A proline sat in a loop of our target, a bacterial RES domain-containing protein, with an alanine on one side and a glycine on the other. The starting design, a 70-residue minibinder, gathered several side chains around it. Every structure and every verdict on binding here came from prediction, and nothing was measured.

The target sequence: MTSPRASNDANAPFTKIDGVFYRAVDPAYRDGALSGSRYPGRYSSAVQPTLYLSASRDGVAAAMEAHRDNRSGHLEIVSMHVAADRICDLRNASALAAMGIRLEDAVAPWQEVVAAGGTPRSWSVRDRLEALGAQGLVDPSRKAPGLWHLVLFSWNRDDSPTVHVIG

The starting binder: PFYDEDDIKNPVKQIEAQIRLSQAVEAGDKEAKKIFKKFIKKLKKNPNLLDSPEDFADFVKALEKIFKKL

Predicted structure:
């Protein structure tokens, strides 16, 4: 056991997550419900598999209704239990300040930047958080009032969040 | 009021307003939960609900009741 150090991680601005989260999945790929993203997202490149989960079952259901098309097929909502020790809540201004994160970088436009071949500022937020030891983040939704998402950079590995399907 | 006309157009203030609602819902505020359910229903009809200045202004108006209690 190494000796504790006075300044390192003593008051890290991380929060713990222990609760139920939701994801829409294609029933044909339910066994892959814990697979990370394969396409760019707000906090991940195409080569950074990342798990995006909603805190609200109703919010996922609403999003599925609002974006229905034939290519999306029939999706199901999967419930997952998540336990994580080091999550940065982007809704917490004190945590952001302590970590040197600006909310404006996280919420900056990303889709058009990626389409133009650039690197969105939100990817730099993710990379800084990983460097500081975060296992993920809480992201406020831009589409519906009061929604938020849990974004996991890793799971079900050593020193990472545990995630398992419960229905 | 917590938000003026310039705030309604400011993307960061828009997100801060949504954050305040999410925190109030997590804290168990009954009015916040009612507002949350109301706007989830509207989201089903319009996935870009809060892109409209008019719809965002309606959202802020609902939030002001909660902010007066907070």
């Amino acid at each position: 056991m190494t000796s504790p150090r006075a300044s390192n991680d003593a008051n890290a601005p991380f929060t713990k997550i222990d609760g139920v989260f939701y994801r829409a999945v294609d029933p044909a790929y339910r066994d892959g419900a814990l697979s990370g993203s394969r396409y760019p997202g707000r906090y991940s490149s195409a080569v950074q598999p990342t798990l995006y989960l909603s805190a609200s079952r109703d919010g996922v259901a609403a999003a599925m209704e609002a974006h229905r098309d034939n290519r999306s097929g029939h999706l199901e909502i999967v419930s997952m239990h998540v336990a994580a020790d080091r999550i940065c809540d982007l809704r917490n201004a004190s945590a952001l300040a302590a970590m040197g994160i600006r909310l404006e970088d996280a919420v900056a436009p990303w889709q058009e930047v990626v389409a133009a071949g650039g690197t969105p500022r939100s990817w730099s937020v993710r990379d800084r958080l990983e460097a500081l030891g975060a296992q993920g983040l809480v992201d406020p939704s831009r589409k519906a009032p009061g929604l938020w998402h849990l974004v996991l950079f890793s799971w079900n590995r050593d020193d990472s969040p545990t995630v398992h399907v419960i229905g | 009021p917590f938000y003026d006309e310039d705030d309604i157009k400011n993307p960061v203030k828009q997100i801060e307003a949504q954050i305040r609602l999410s925190q109030a819902v997590e804290a168990g505020d009954k009015e916040a939960k009612k507002i949350f359910k109301k706007f989830i229903k509207k989201l089903k009809k319009n996935p870009n609900l809060l892109d409209s200045p008019e719809d965002f202004a309606d959202f802020v108006k609902a939030l002001e009741k909660i902010f007066k209690k907070l």

That proline was the target's Pro145, in the loop from Ser141 to Leu147. The binder's second helix also reached the target's Arg91 and a greasy patch of Leu103, Val107 and Pro140, while its third helix lay against the loop and the target's Asp58 and Ala62. All mutations were in the binder, and the contact partners I name belong to the target. Each mutant was compared with the parent sequence, meaning the best design up to that point.

We begin in the third helix, with isoleucine in place of Phe39, which packed on Pro145. The calculation disfavored this mutant and could not place it confidently on the target. A flat aromatic face suits a proline ring, and a branched side chain probably covered it less well.

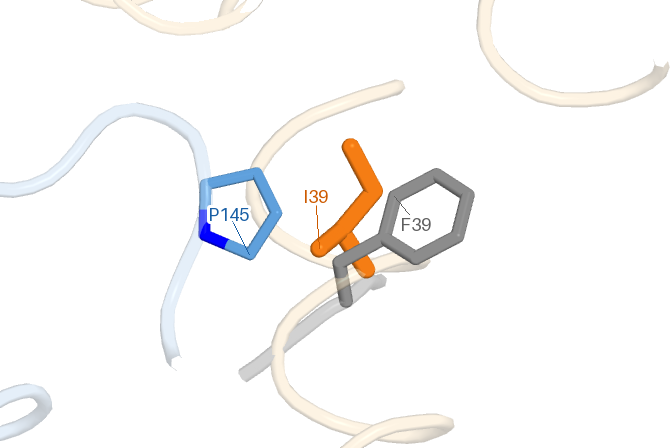
Isoleucine in place of Phe39 near the target's Pro145, with the old side chain gray, the new one orange and target residues blue. The close-ups each come from a single predicted structure, whose polar contacts are dashed; a bond that most other predictions lack is treated as absent in the text.

The second helix received valine in place of Ser22, which hydrogen-bonded to Arg91 and rested on Gly146. This was disfavored, and no reliable binding arrangement emerged. Valine has no hydroxyl to offer the arginine, which may have been the trouble.

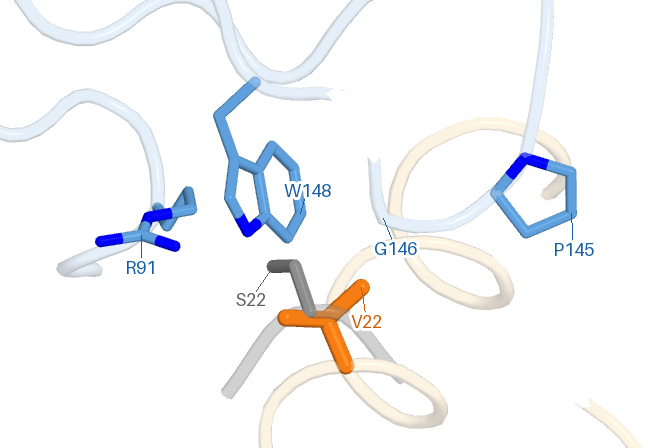
Valine in place of Ser22, with the target's Arg91, Pro145, Gly146 and Trp148.

Next came glutamate in place of Leu49, a loop residue that only grazed Lys143 and Pro145. The calculation disfavored it, leaving the binder's placement uncertain. Such faint original contacts did not explain the loss.

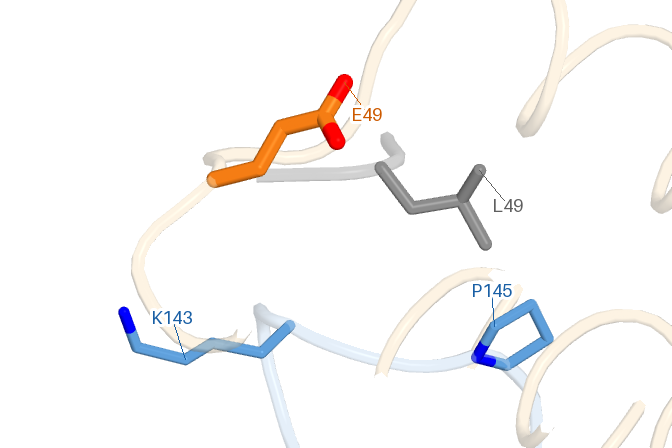
Glutamate in place of Leu49, overlaid on the parent's pose beside the target's Lys143 and Pro145.

One mutant combined histidine in place of Gln18, aspartate in place of Glu26 and tyrosine in place of Leu43. In the second helix, Gln18 had brushed the target's loop, while Glu26 formed a salt bridge with Arg91 and a hydrogen bond to Trp148. In the third, Leu43 packed on Ala62 and Ala144.

The calculation strongly favored this combination, and it became the parent sequence. His18 hydrogen-bonded to the backbone of Ala144 and Gly146, Asp26 kept only the salt bridge, and Tyr43 extended the packing to Lys143 and Pro145. The binder's Asn48 also gained a hydrogen bond to Lys143, while its Pro47 left Ala66 and His67. A closer grip on the loop was a plausible cause, though this mutant could not apportion the credit.

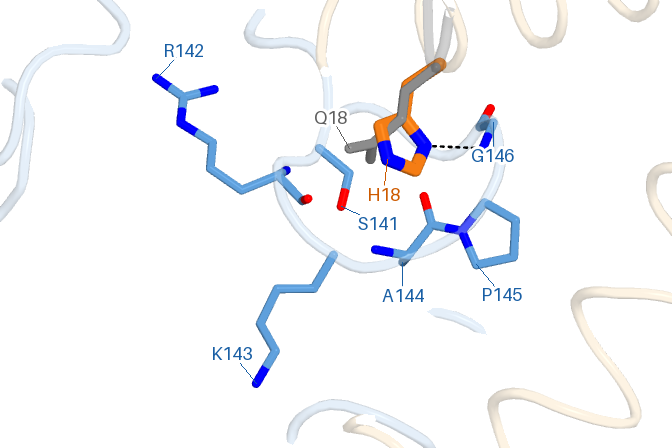
Histidine in place of Gln18, along the target's loop from Ser141 to Gly146.

Then came glutamine in place of Glu16, which skimmed Leu103 from the second helix, with alanine in place of Phe39, the ring against Pro145. The pair was heavily disfavored. Both new residues retained those contacts, but His18 lost its backbone hydrogen bonds. Given the earlier isoleucine result, I would suspect the missing ring, although the mutations were not separated.

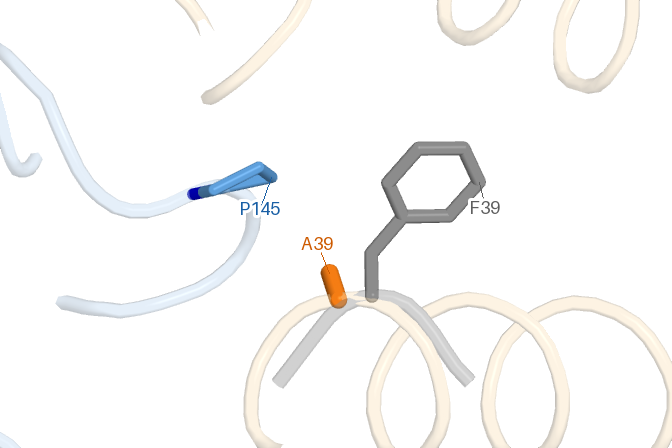
Alanine in place of Phe39, beside the target's Pro145.

What about aspartate in place of His18, the partner of the Ala144 and Gly146 backbone? The calculation disfavored it. Asp18 packed on Pro145 and kept the bond to Gly146, but lost the one to Ala144. Histidine can donate a hydrogen bond to a backbone carbonyl, which charged aspartate cannot, and that may have mattered.

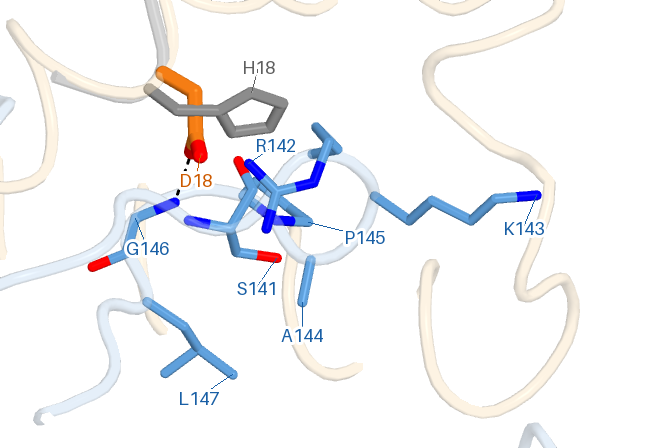
Aspartate in place of His18, with the target's Ser141 through Leu147.

Further along that helix was histidine in place of Leu21, which lay on Gly146. This mutant was strongly disfavored, with no dependable model of the complex. Glycine leaves a flat surface, which a nonpolar side chain perhaps covered more comfortably than a polar ring.

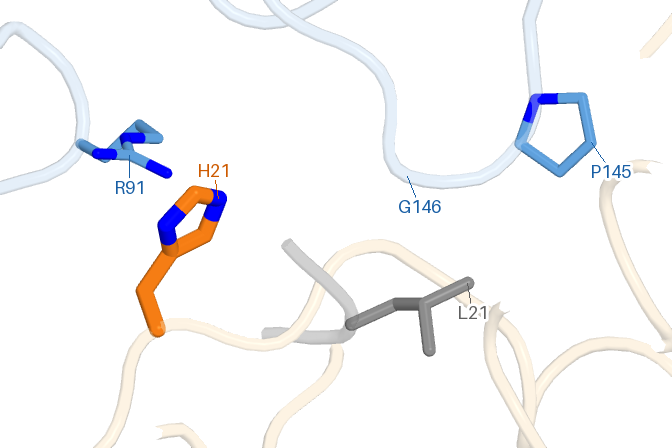
Histidine in place of Leu21, overlaid on the parent's pose near the target's Arg91, Pro145 and Gly146.

Another mutant had isoleucine in place of Tyr43, which spanned Ala62, Lys143, Ala144 and Pro145. The calculation disfavored it by a wide margin. Ile43 reached only Ala144 and Pro145, and His18 lost its backbone bonds. This single mutation suggested that the broad tyrosine helped seat the loop for the histidine.

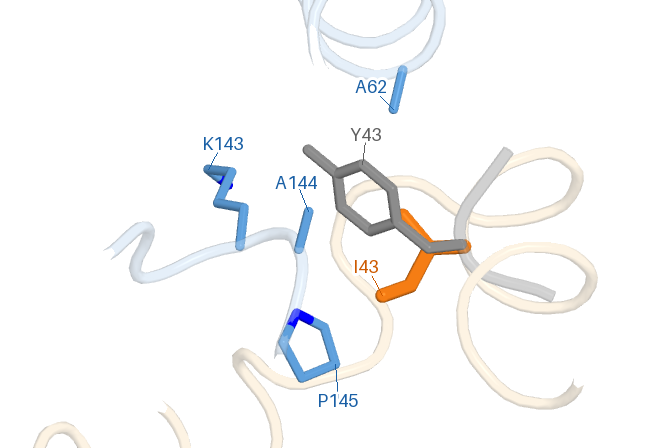
Isoleucine in place of Tyr43, with the target's Ala62, Lys143, Ala144 and Pro145.

Over at the greasy patch came leucine in place of Ile15, a second-helix residue then touching Val107, Pro140 and Arg142. It was favored and carried forward. Leu15 kept those contacts and added Leu103, while His18 gained packing on Arg142, Lys143 and Pro145. Branching farther from the backbone apparently let the same atoms fill the patch better.

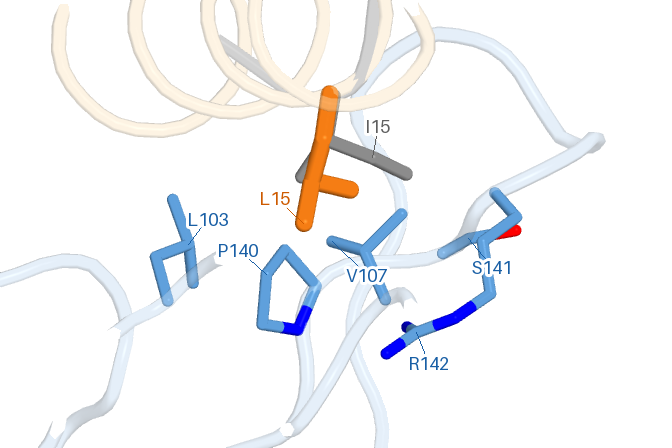
Leucine in place of Ile15, among the target's Leu103, Val107, Pro140, Ser141 and Arg142.

Position 22 came up again, with alanine in place of Ser22, the hydrogen-bond partner of Arg91. The calculation strongly disfavored the change. Ala22 still rested on Gly146, but the bond to Arg91 was gone, as was the bond from His18 to Ala144. With both small alanine and bulkier valine losing, the hydroxyl looked like the important feature.

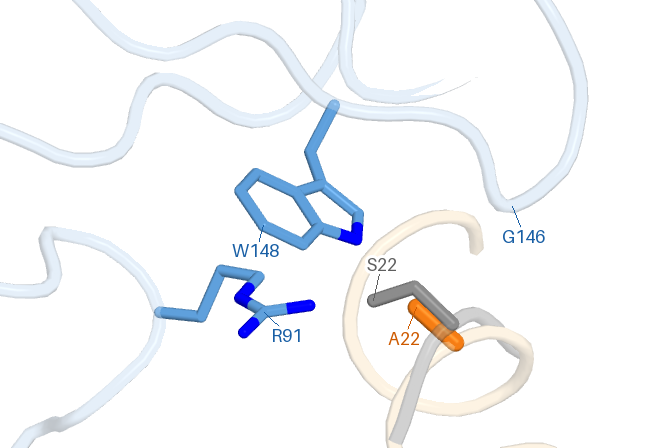
Alanine in place of Ser22, with the target's Arg91, Gly146 and Trp148.

A turn away was glutamate in place of Ile19, which packed on Arg91 and Pro140. This was heavily disfavored, and the prediction settled on no trustworthy pose. Despite the arginine's positive charge, the spot probably needed nonpolar packing, and burying a carboxylate is costly.

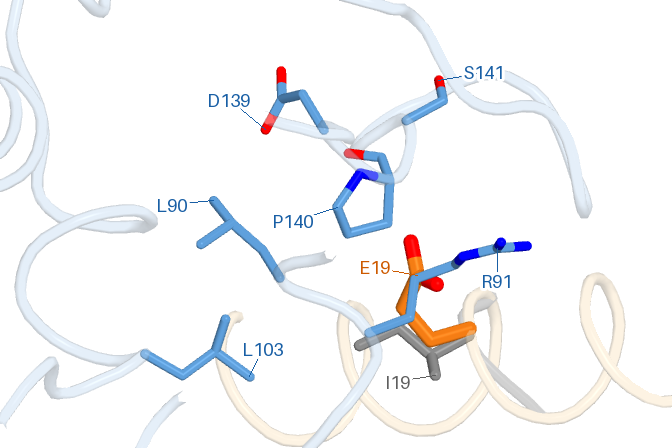
Glutamate in place of Ile19, overlaid on the parent's pose near the target's Arg91, Leu103 and Pro140.

The third helix then took glutamine in place of Phe36 and leucine in place of Ile40. Both old residues packed on Pro145 and Leu147, with Phe36 also covering Gly146 and Ile40 reaching Asp58. The calculation favored the pair, making it the new parent sequence. Gln36 hydrogen-bonded to the backbone of Pro145 and Gly146, while Leu40 kept Pro145 and Leu147 but left Asp58. His18 gave up some packing. Satisfying the loop's backbone may have outweighed that, although neither mutation was tested alone.

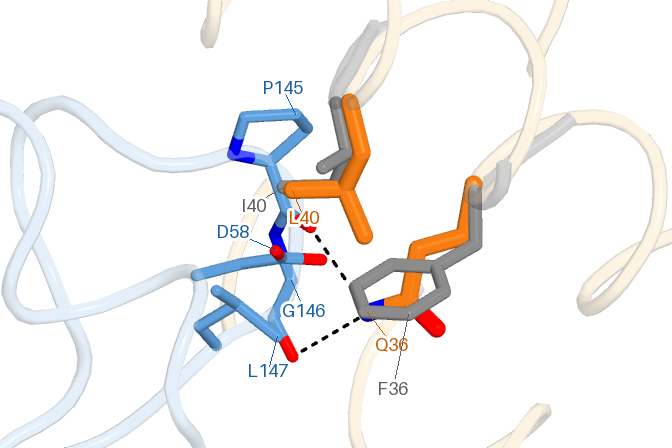
Leucine in place of Ile40 and glutamine in place of Phe36, with the target's Asp58, Pro145, Gly146 and Leu147.

Next was tyrosine in place of His18, by now bonded to the backbone of Arg142, Ala144 and Gly146, together with glycine in place of Pro47, a loop residue grazing Lys143. The mutant was strongly disfavored. Tyr18 packed on the loop without those bonds, Gly47 made no lasting contact, and the binder's Asn48 switched from Lys143 to the Arg142 backbone. Either the lost bonds or a floppier binder loop could have been responsible.

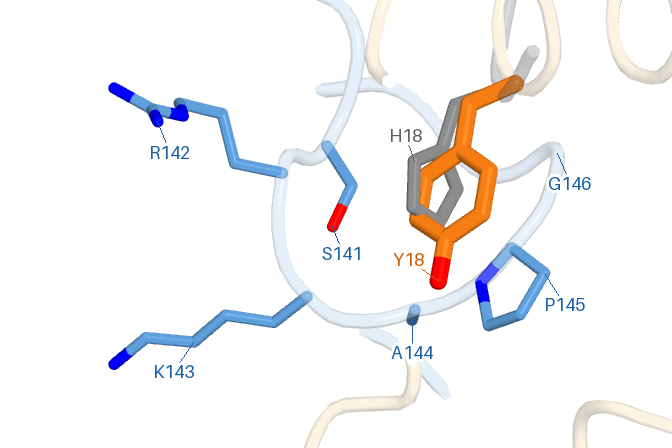
Tyrosine in place of His18, beside the target's Ser141 through Gly146.

Another pairing put leucine in place of Tyr43, the ring reaching from Ala62 to the target's loop, and tryptophan in place of Asp51, a loop residue salt-bridged to Lys143. The calculation disfavored it heavily. Leu43 touched only Ala144, Trp51 traded the salt bridge for packing on Pro145, and His18 lost its bonds to Arg142 and Ala144. Both mutations plausibly loosened the hold on the loop.

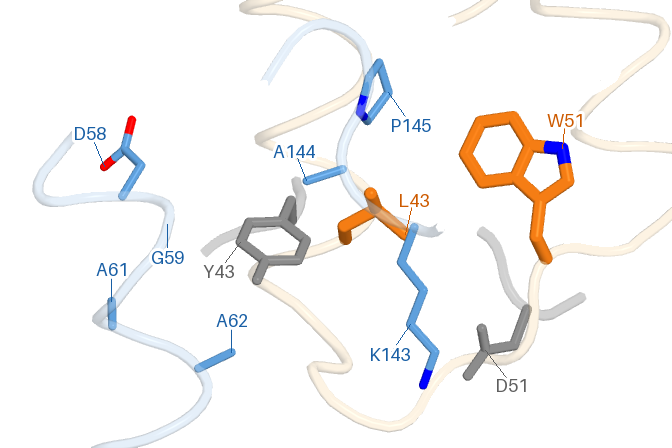
Leucine in place of Tyr43 and tryptophan in place of Asp51, near the target's Asp58, Ala62 and Lys143 through Pro145.

Then came leucine in place of His18, proline in place of Lys34 and leucine in place of Tyr43. The histidine and tyrosine held the target's loop, whereas Lys34, in the third helix, had no regular partner. This mutant was disfavored by a large margin. Leu18 merely packed on Arg142 and Pro145, Leu43 reached only Ala144, and Pro34 stayed off the target. Proline can also disrupt a helix, so the blame could not be assigned.

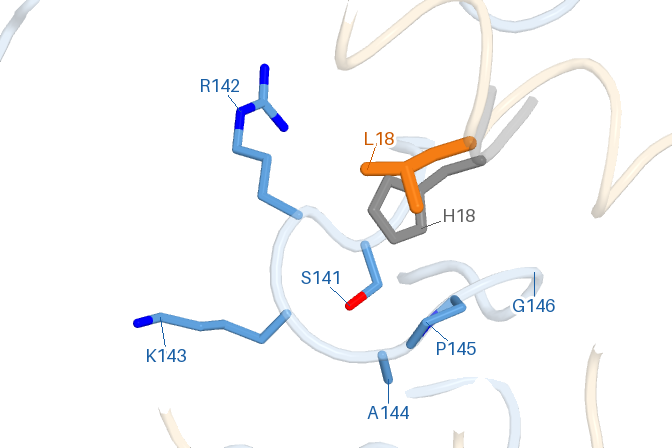
Leucine in place of His18, with the target's Ser141 through Gly146.

At the interface's edge was alanine in place of Glu16, which scarcely met Leu103. The calculation was essentially indifferent, so the parent sequence stayed. Ala16 made no persistent contact, and the binder's Val12 slipped off Val107. The glutamate seemed to contribute little.

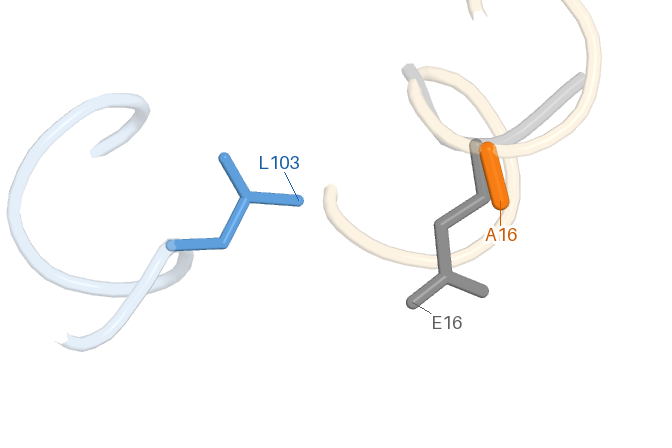
Alanine in place of Glu16, near the target's Leu103.

The best design therefore carried Leu15, His18, Asp26, Gln36, Leu40 and Tyr43. The calculation strongly favored it over the start and predicted its interface with confidence.

Its sequence: PFYDEDDIKNPVKQLEAHIRLSQAVDAGDKEAKKIQKKFLKKYKKNPNLLDSPEDFADFVKALEKIFKKL

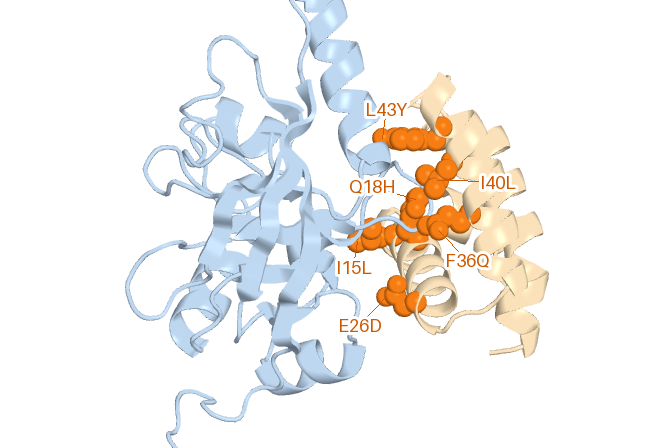
The final complex, with the target pale blue, the binder pale orange and side chains that differ from the start as orange spheres.

So what did this target want? The predictions favored a binder that surrounded the Pro145 loop with both packing and backbone hydrogen bonds. That meant aromatic rings at binder positions 39 and 43, leucine at 21 and histidine at 18, with glutamine at 36 and leucine at 40 supported as a pair. The greasy patch suited leucine at 15 and a nonpolar residue at 19. Arg91 called for serine's hydroxyl at 22 and paired with either acidic residue at 26. The changes to avoid, by these predictions, were shrinking the aromatic rings, removing the hydrogen-bonding groups at 18 or 22, and putting polar or charged side chains at 19, 21 or 49.